Interviewer: The target is a NIPSNAP family protein from Pseudomonas: MITCHVRYAIDPYQLPAFESYSRQWIGVVTRMGGQHHGYFLPAEGANNIAYCLFSFANLAEYERYRKESELDEECIRLVAEATQQRFILSYERTFLRPVLD

The starting binder is a nanobody: QVQLQESGGGLVQAGGSLRLSCAASGRISDKFYLGWYRQAPGKERELVATISTLNKAYYADSVRGRFTIARDNAKNTVYLQMNSLNPEDTAVYYCNAVRWDGGDAGIENYWGQGTQVTVSS

Here is the predicted structure of the unmutated complex.
């Protein structure tokens, strides 16, 4: 199993838009064969940093998901929304080996 | 780093056509989505059309059937053919390149400076 960790720098004045975006992506990942572990938005401390974690069986399954999302109408609308509103300022993506009990 | 430059805007009468071009000065990878957005005075910038790395086009409902997006990766260029123009199409049109790693991963945006399209009655 492989886990994708994403650290987002977001516009703190657009947290509601990022939250709505996040909720929709949880559903997308799940229906495309992934396990979403959630988004984590600012609560205390920095007001502009968010994280998400999701897993696939392996990198080949992640690549299949990536290709499928490119053709999915909901995903295209979500990307266009993020592109237009610019609530994601930057990101760092890392693939990790999970240790789960 | 990607820089984008639009061209082909101008004044056109209702019912007319224009073809917008956008040249990229940086390397466009096979992970870049290319698109056109527009912003009319007093309105938010809105998606017009986008084309995926697999040449799958998506159009806003207001332009479906009238506009066609195309990309030429060899020339690092994206085009917007606009037919049957009406005054409501008047806006500044912006070229956009998005590196999207698929799924809910991050988005990397590049924007052009915009080109004015004015449709007179």
């Amino acid at each position: 199993m492989i886990t994708c960790h994403v650290r987002y720098a977001i516009d703190p004045y657009q947290l509601p838009a990022f939250e709505s975006y996040s909720r929709q992506w949880i559903g997308v990942v799940t229906r495309m064969g992934g396990q979403h572990h959630g988004y984590f938005l600012p609560a205390e401390g920095a007001n502009n940093i968010a994280y998400c974690l999701f897993s696939f069986a392996n990198l080949a399954e992640y690549e299949r998901y990536r290709k499928e999302s490119e053709l999915d109408e909901e995903c295209i609308r979500l990307v266009a929304e993020a592109t237009q509103q610019r609530f994601i300022l930057s990101y760092e993506r890392t693939f990790l080996r999970p240790v789960l009990d | 780093q990607v820089q984008l430059q639009e061209s082909g805007g101008g004044l056109v009468q209702a019912g007319g056509s224009l073809r917008l071009s956008c040249a990229a000065s940086g390397r466009i990878s096979d992970k870049f989505y290319l698109g056109w957005y527009r912003q009319a005075p007093g309105k938010e910038r809105e998606l017009v059309a986008t084309i995926s790395t697999l040449n799958k086009a998506y159009y806003a409902d207001s332009v479906r059937g009238r506009f066609t997006i195309a990309r030429d990766n060899a020339k690092n260029t994206v085009y917007l053919q606009m037919n049957s123009l009406n005054p409501e199409d008047t806006a500044v049109y912006y070229c956009n390149a998005v590196r999207w790693d698929g799924g809910d991963a991050g988005i990397e945006n590049y924007w052009g400076q915009g080109t004015q399209v004015t449709v007179s009655s």

Where do they meet?

Designer: Along the target's helical stretch around Glu70 to Gln84, with the binder's CDR3 loop reaching toward a strand bearing target Arg93. Numbering is sequential along each chain, with no antibody scheme. All structures and outcomes here come from computation rather than measurement.

Interviewer: Call the best design so far the parent. Would glutamine in place of Leu54 tighten or loosen its grip?

Designer: Neither, the predictions suggest, so leucine stays. This CDR2 glutamine still rests against target Leu71 and adds a hydrogen bond to target Glu70, with no evident benefit.

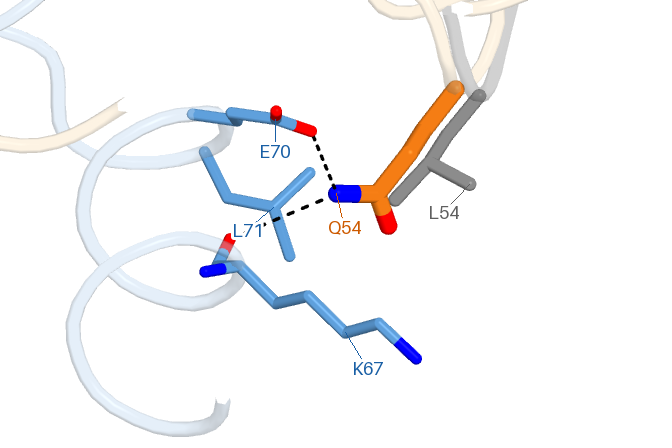
Glutamine (new, orange) in place of Leu54 (old, gray), with target Lys67, Glu70 and Leu71 (blue). The close-ups each come from a single predicted structure, whose polar contacts are dashed; the text follows the consensus of the predictions, so the two can differ.

Interviewer: Hypothetically, would isoleucine in place of Val98 give a worse binder or a better one?

Designer: Neither, as modelled, and valine stays. Both branched side chains lean on target Thr83, so the extra carbon seems to add little.

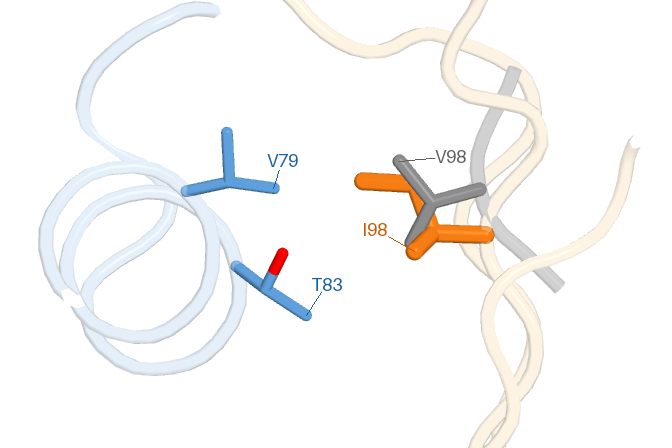
Isoleucine in place of Val98, with target Val79 and Thr83.

Interviewer: Glycine in place of Asp101: stronger or weaker?

Designer: Far stronger in prediction, making this the parent. A salt bridge to target Arg93 gives way to backbone hydrogen bonds with target Arg66 and Arg93. Shedding the side chain may let CDR3 settle closer. Binder Tyr33, Leu47 and Ser52 also gain contacts, while Trp100 loses some.

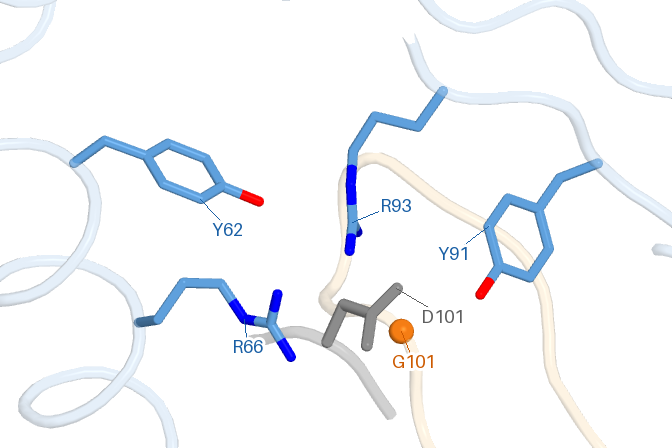
Glycine in place of Asp101, with target Arg66, Tyr91 and Arg93.

Interviewer: Does proline in place of Gly102 improve on that parent?

Designer: Yes, predicted binding improves, and we keep it. Proline only grazes target Arg93, but the binder shifts, giving up bonds to that arginine while its Trp100 gains target Thr83, Ile88 and Tyr91. A stiffer loop may favor this arrangement.

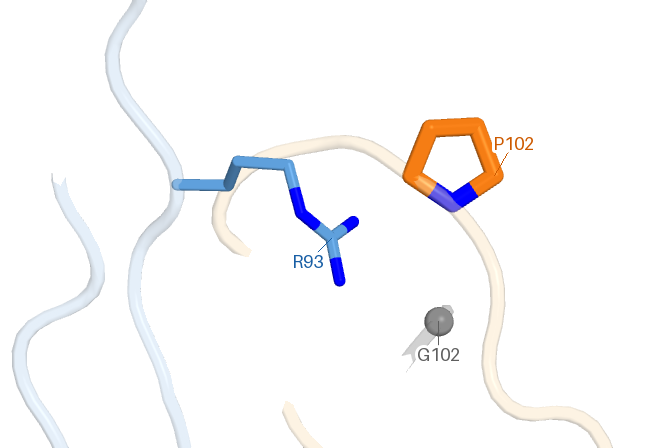
Proline in place of Gly102, with target Arg93 and the old binder overlaid on the new pose.

Interviewer: Would glutamine in place of Trp100 tighten or loosen the grip?

Designer: Loosen it, by prediction. Tryptophan lies against target Val79, Ala82, Ile88 and Tyr91 and hydrogen-bonds to Thr83. Glutamine keeps only Val79, probably being too small and polar for this largely hydrophobic patch.

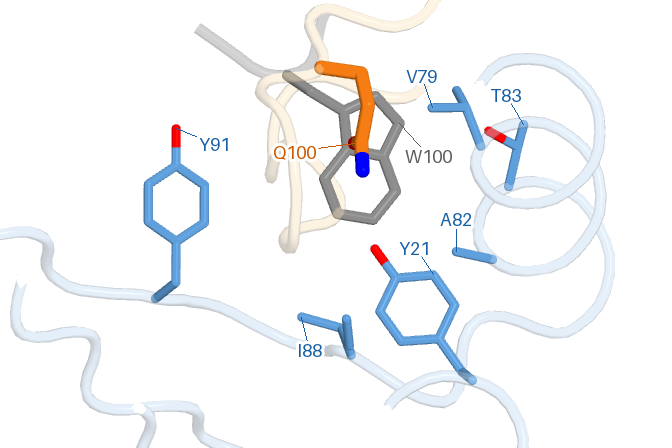
Glutamine in place of Trp100, with target Val79, Ala82, Thr83, Ile88 and Tyr91.

Interviewer: Would serine in place of Asn109 be better or worse?

Designer: Worse, as computed. Asparagine hydrogen-bonds to the backbone of target Thr83, which the shorter serine scarcely reaches. Binder Tyr33 and Trp100 lose hydrogen bonds too.

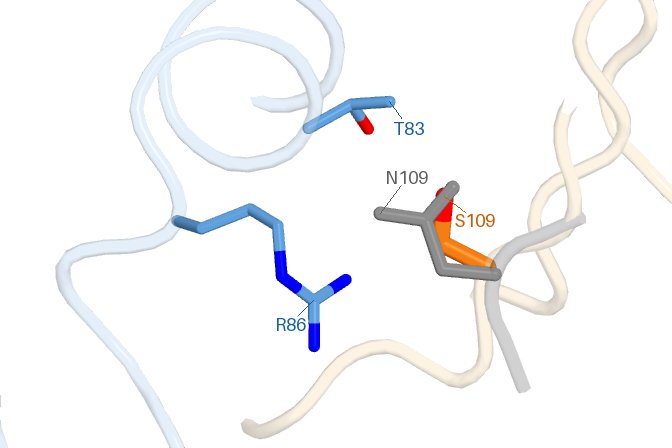
Serine in place of Asn109, with target Thr83 and Arg86.

Interviewer: Isoleucine in place of Gly101: stronger or weaker?

Designer: Weaker, in the model. The backbone hydrogen bond to target Tyr91 disappears, and binder Trp100 loses target Thr83, Ile88 and Tyr91. The branched side chain appears to disturb the loop's fit.

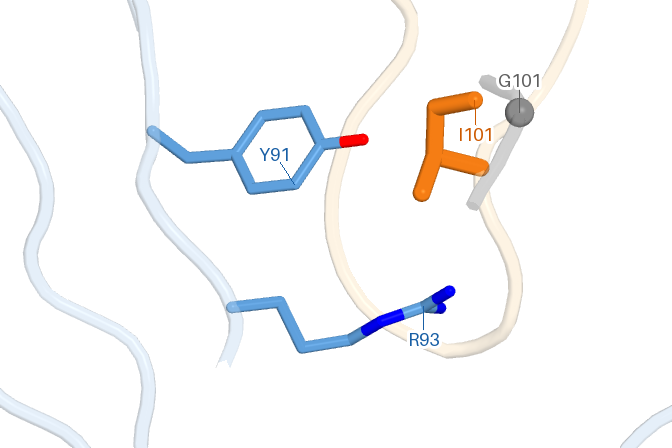
Isoleucine in place of Gly101, with target Tyr91 and Arg93.

Interviewer: Does asparagine in place of Gly101 improve binding?

Designer: No, predicted binding declines, although asparagine hydrogen-bonds to target Tyr91 and touches Arg93. Glycine stays, having beaten aspartate, isoleucine and asparagine, perhaps because it allows a backbone shape they resist.

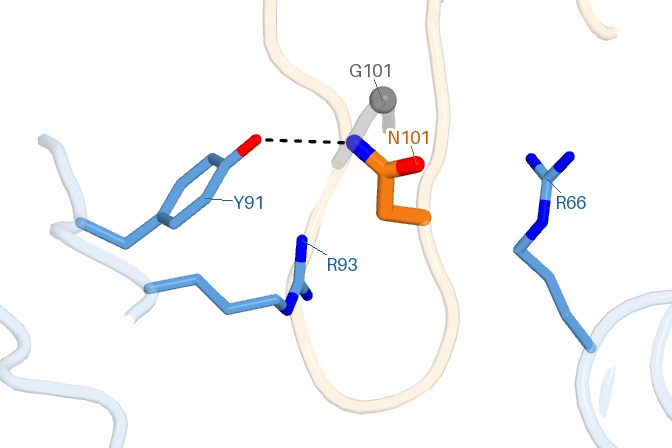
Asparagine in place of Gly101, with target Arg66, Tyr91 and Arg93 and the old binder overlaid on the new pose.

Interviewer: Would asparagine in place of Asp104 tighten or loosen the grip?

Designer: Neither is expected, so the parent stands. Aspartate only brushes target Tyr91, whereas asparagine engages target Tyr21, Trp25 and Tyr65. Binder Trp100 loses target Thr83 and Ile88, however, so gains and losses may cancel.

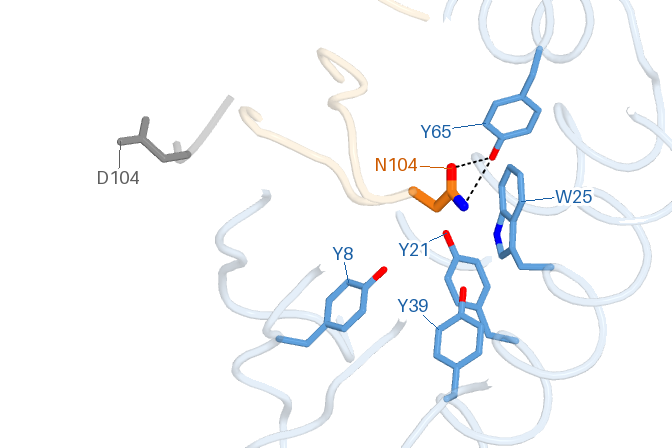
Asparagine in place of Asp104, with target Tyr21, Trp25 and Tyr65 and the old binder overlaid on the new pose.

Interviewer: Would lysine in place of Ser52 leave this nanobody worse at binding the target, or better?

Designer: Far worse, by prediction. Serine hydrogen-bonds to the backbone of target Glu70 and nestles against Ile76. Lysine forms a salt bridge with that glutamate, but the binder moves, and its Tyr33 and Tyr37 lose their hydrogen bonds. There is probably too little room for a long side chain.

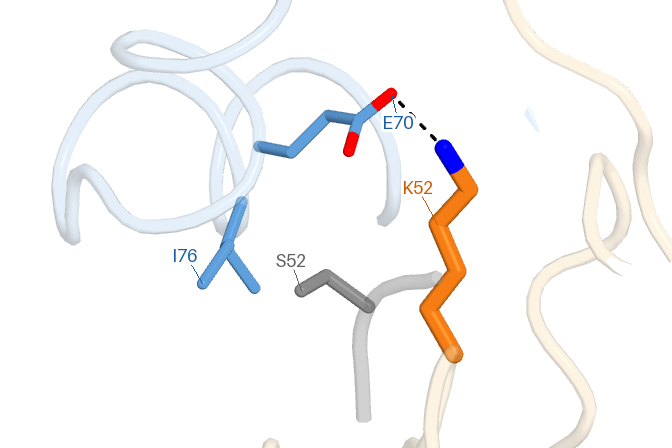
Lysine in place of Ser52, with target Glu70 and Ile76.

Interviewer: Valine in place of Ala105: stronger or weaker?

Designer: About equal, as computed, so it isn't kept. Alanine skims target Tyr91, and valine does little more, skimming Glu92 as well.

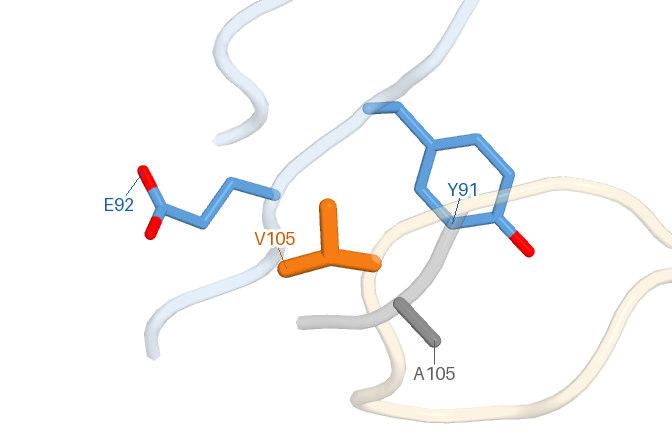
Valine in place of Ala105, with target Tyr91 and Glu92.

Interviewer: Does arginine in place of Ala105 improve on the parent?

Designer: Yes, modelled binding improves, and this mutant becomes the parent. The contacts don't explain why: alanine hardly meets the target, and arginine finds no lasting partner there.

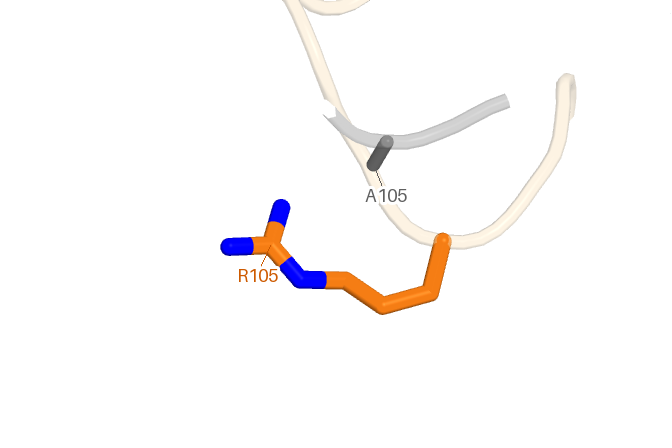
Arginine in place of Ala105, with no target residue close enough to draw.

Interviewer: Would lysine in place of Thr50 tighten or loosen the grip?

Designer: Loosen it, the predictions say. Lysine presses on target Ile76 and Ala80, where threonine only grazes Ile76, but binder Arg45 loses its backbone hydrogen bond to target Gln84. The added bulk may nudge the framework away.

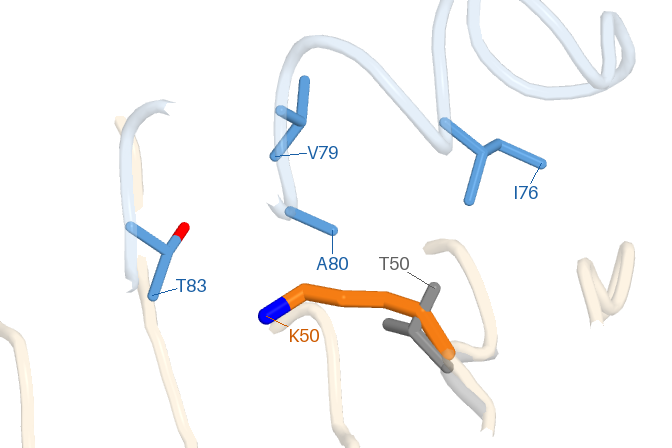
Lysine in place of Thr50, with target Ile76, Val79, Ala80 and Thr83.

Interviewer: Would proline in place of Asp104 be better or worse?

Designer: Better in prediction, and it carries forward. In this parent aspartate has no stable contact, and proline merely brushes target Ser90. But binder Pro102 now meets target Tyr91, and binder Gly103 hydrogen-bonds to that tyrosine, backbone to backbone. Proline plausibly shapes the loop to follow the strand.

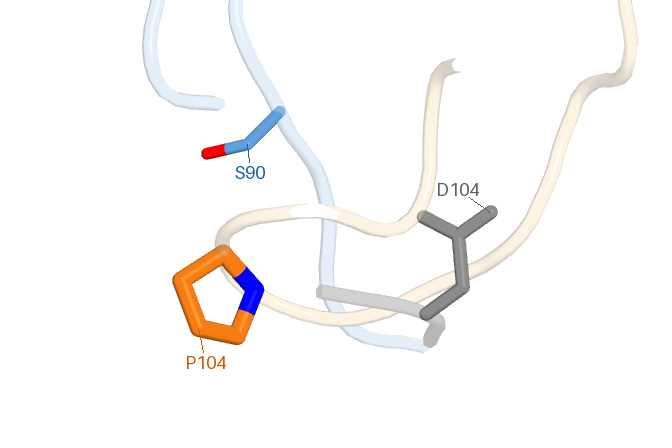
Proline in place of Asp104, with target Ser90 and the old binder overlaid on the new pose.

Interviewer: Asparagine in place of Tyr33: stronger or weaker?

Designer: Far weaker, as modelled. This CDR1 tyrosine hydrogen-bonds to target Glu70 and lies against both it and Val79. Asparagine keeps none of that, and binder Ser52 loses its hold too, suggesting that the ring supports its neighbors.

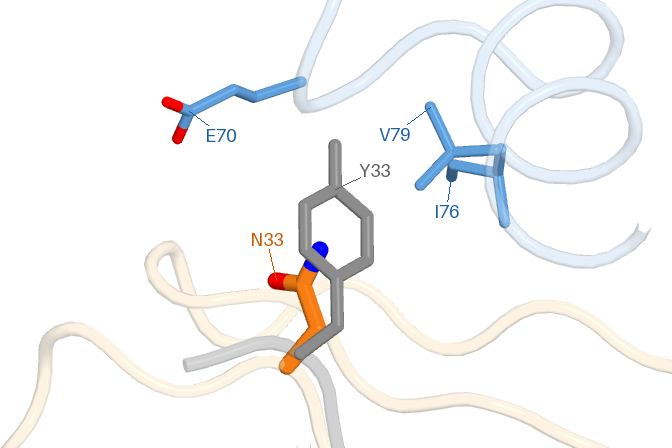
Asparagine in place of Tyr33, with target Glu70, Ile76 and Val79.

Interviewer: Does aspartate in place of Leu54 improve binding?

Designer: No, computed binding declines. Aspartate retains target Glu70 and Leu71 but loses Lys67. Since neutral glutamine is tolerated in the starting design, the trouble may be shorter reach or a negative charge beside target Glu70.

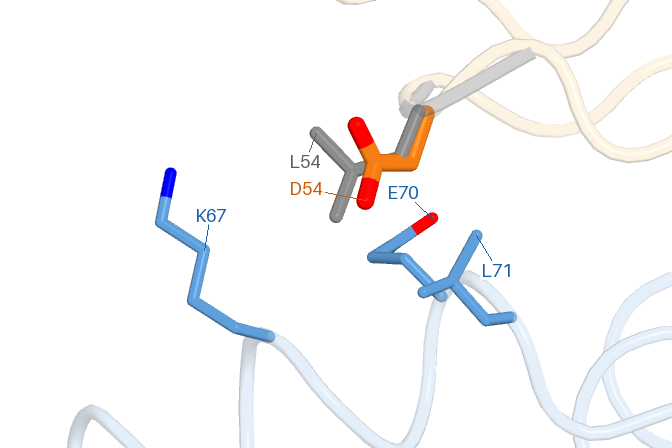
Aspartate in place of Leu54, with target Lys67, Glu70 and Leu71.

Interviewer: Would arginine in place of Gly103 tighten or loosen the grip?

Designer: Neither, by prediction, so glycine stays. Arginine preserves the backbone bond to target Tyr91 and adds a salt bridge to target Glu92, but repulsion from nearby target Arg7 may offset that.

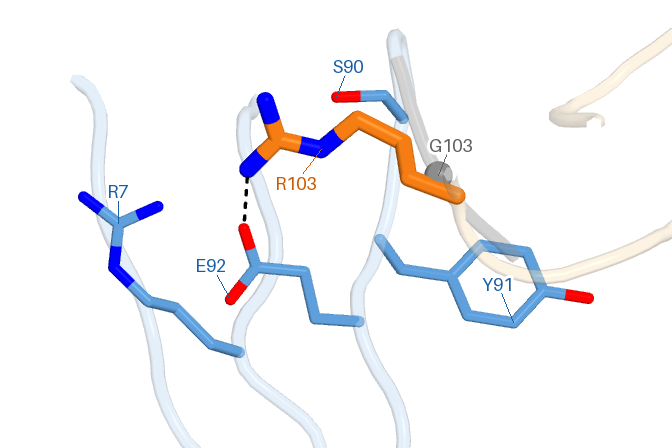
Arginine in place of Gly103, with target Arg7, Ser90, Tyr91 and Glu92.

Interviewer: Which design is best overall?

Designer: The one carrying Gly101, Pro102, Pro104 and Arg105. It has a confidently modelled interface and is predicted to bind far better than the start: QVQLQESGGGLVQAGGSLRLSCAASGRISDKFYLGWYRQAPGKERELVATISTLNKAYYADSVRGRFTIARDNAKNTVYLQMNSLNPEDTAVYYCNAVRWGPGPRGIENYWGQGTQVTVSS

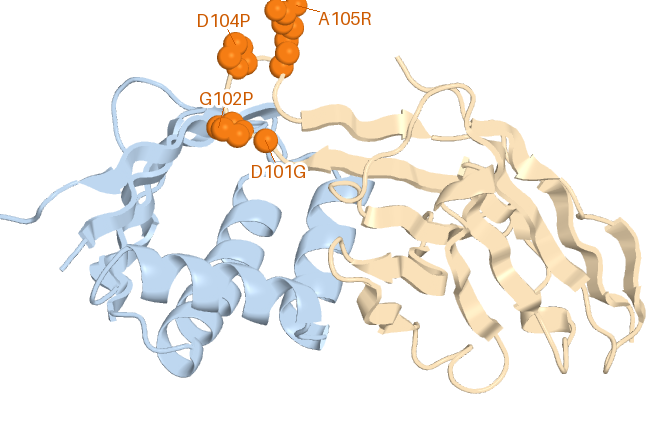
The whole final complex, with the target pale blue, the binder pale orange and the changed side chains as orange spheres.

Interviewer: So what does this target want from a binder?

Designer: Around target Glu70, the predictions favor the binder's aromatic, hydrogen-bonding Tyr33, a small Ser52 and an uncharged residue at 54. They favor the binder's large Trp100 over target Val79, Ala82 and Ile88, and its Asn109 reaching the backbone of target Thr83. Along the strand at target Tyr91, loop shape seems to matter most, with binder glycine at 101 and prolines at 102 and 104 supporting backbone hydrogen bonds. Binder Arg105 is favored for reasons that remain unclear.

They disfavor lysine at binder positions 50 and 52, aspartate at 54, every side chain tried at 101, and the smaller replacements at 33, 100 and 109. A new salt bridge alone is no reason to expect tighter binding, especially if it unsettles the contacts already there.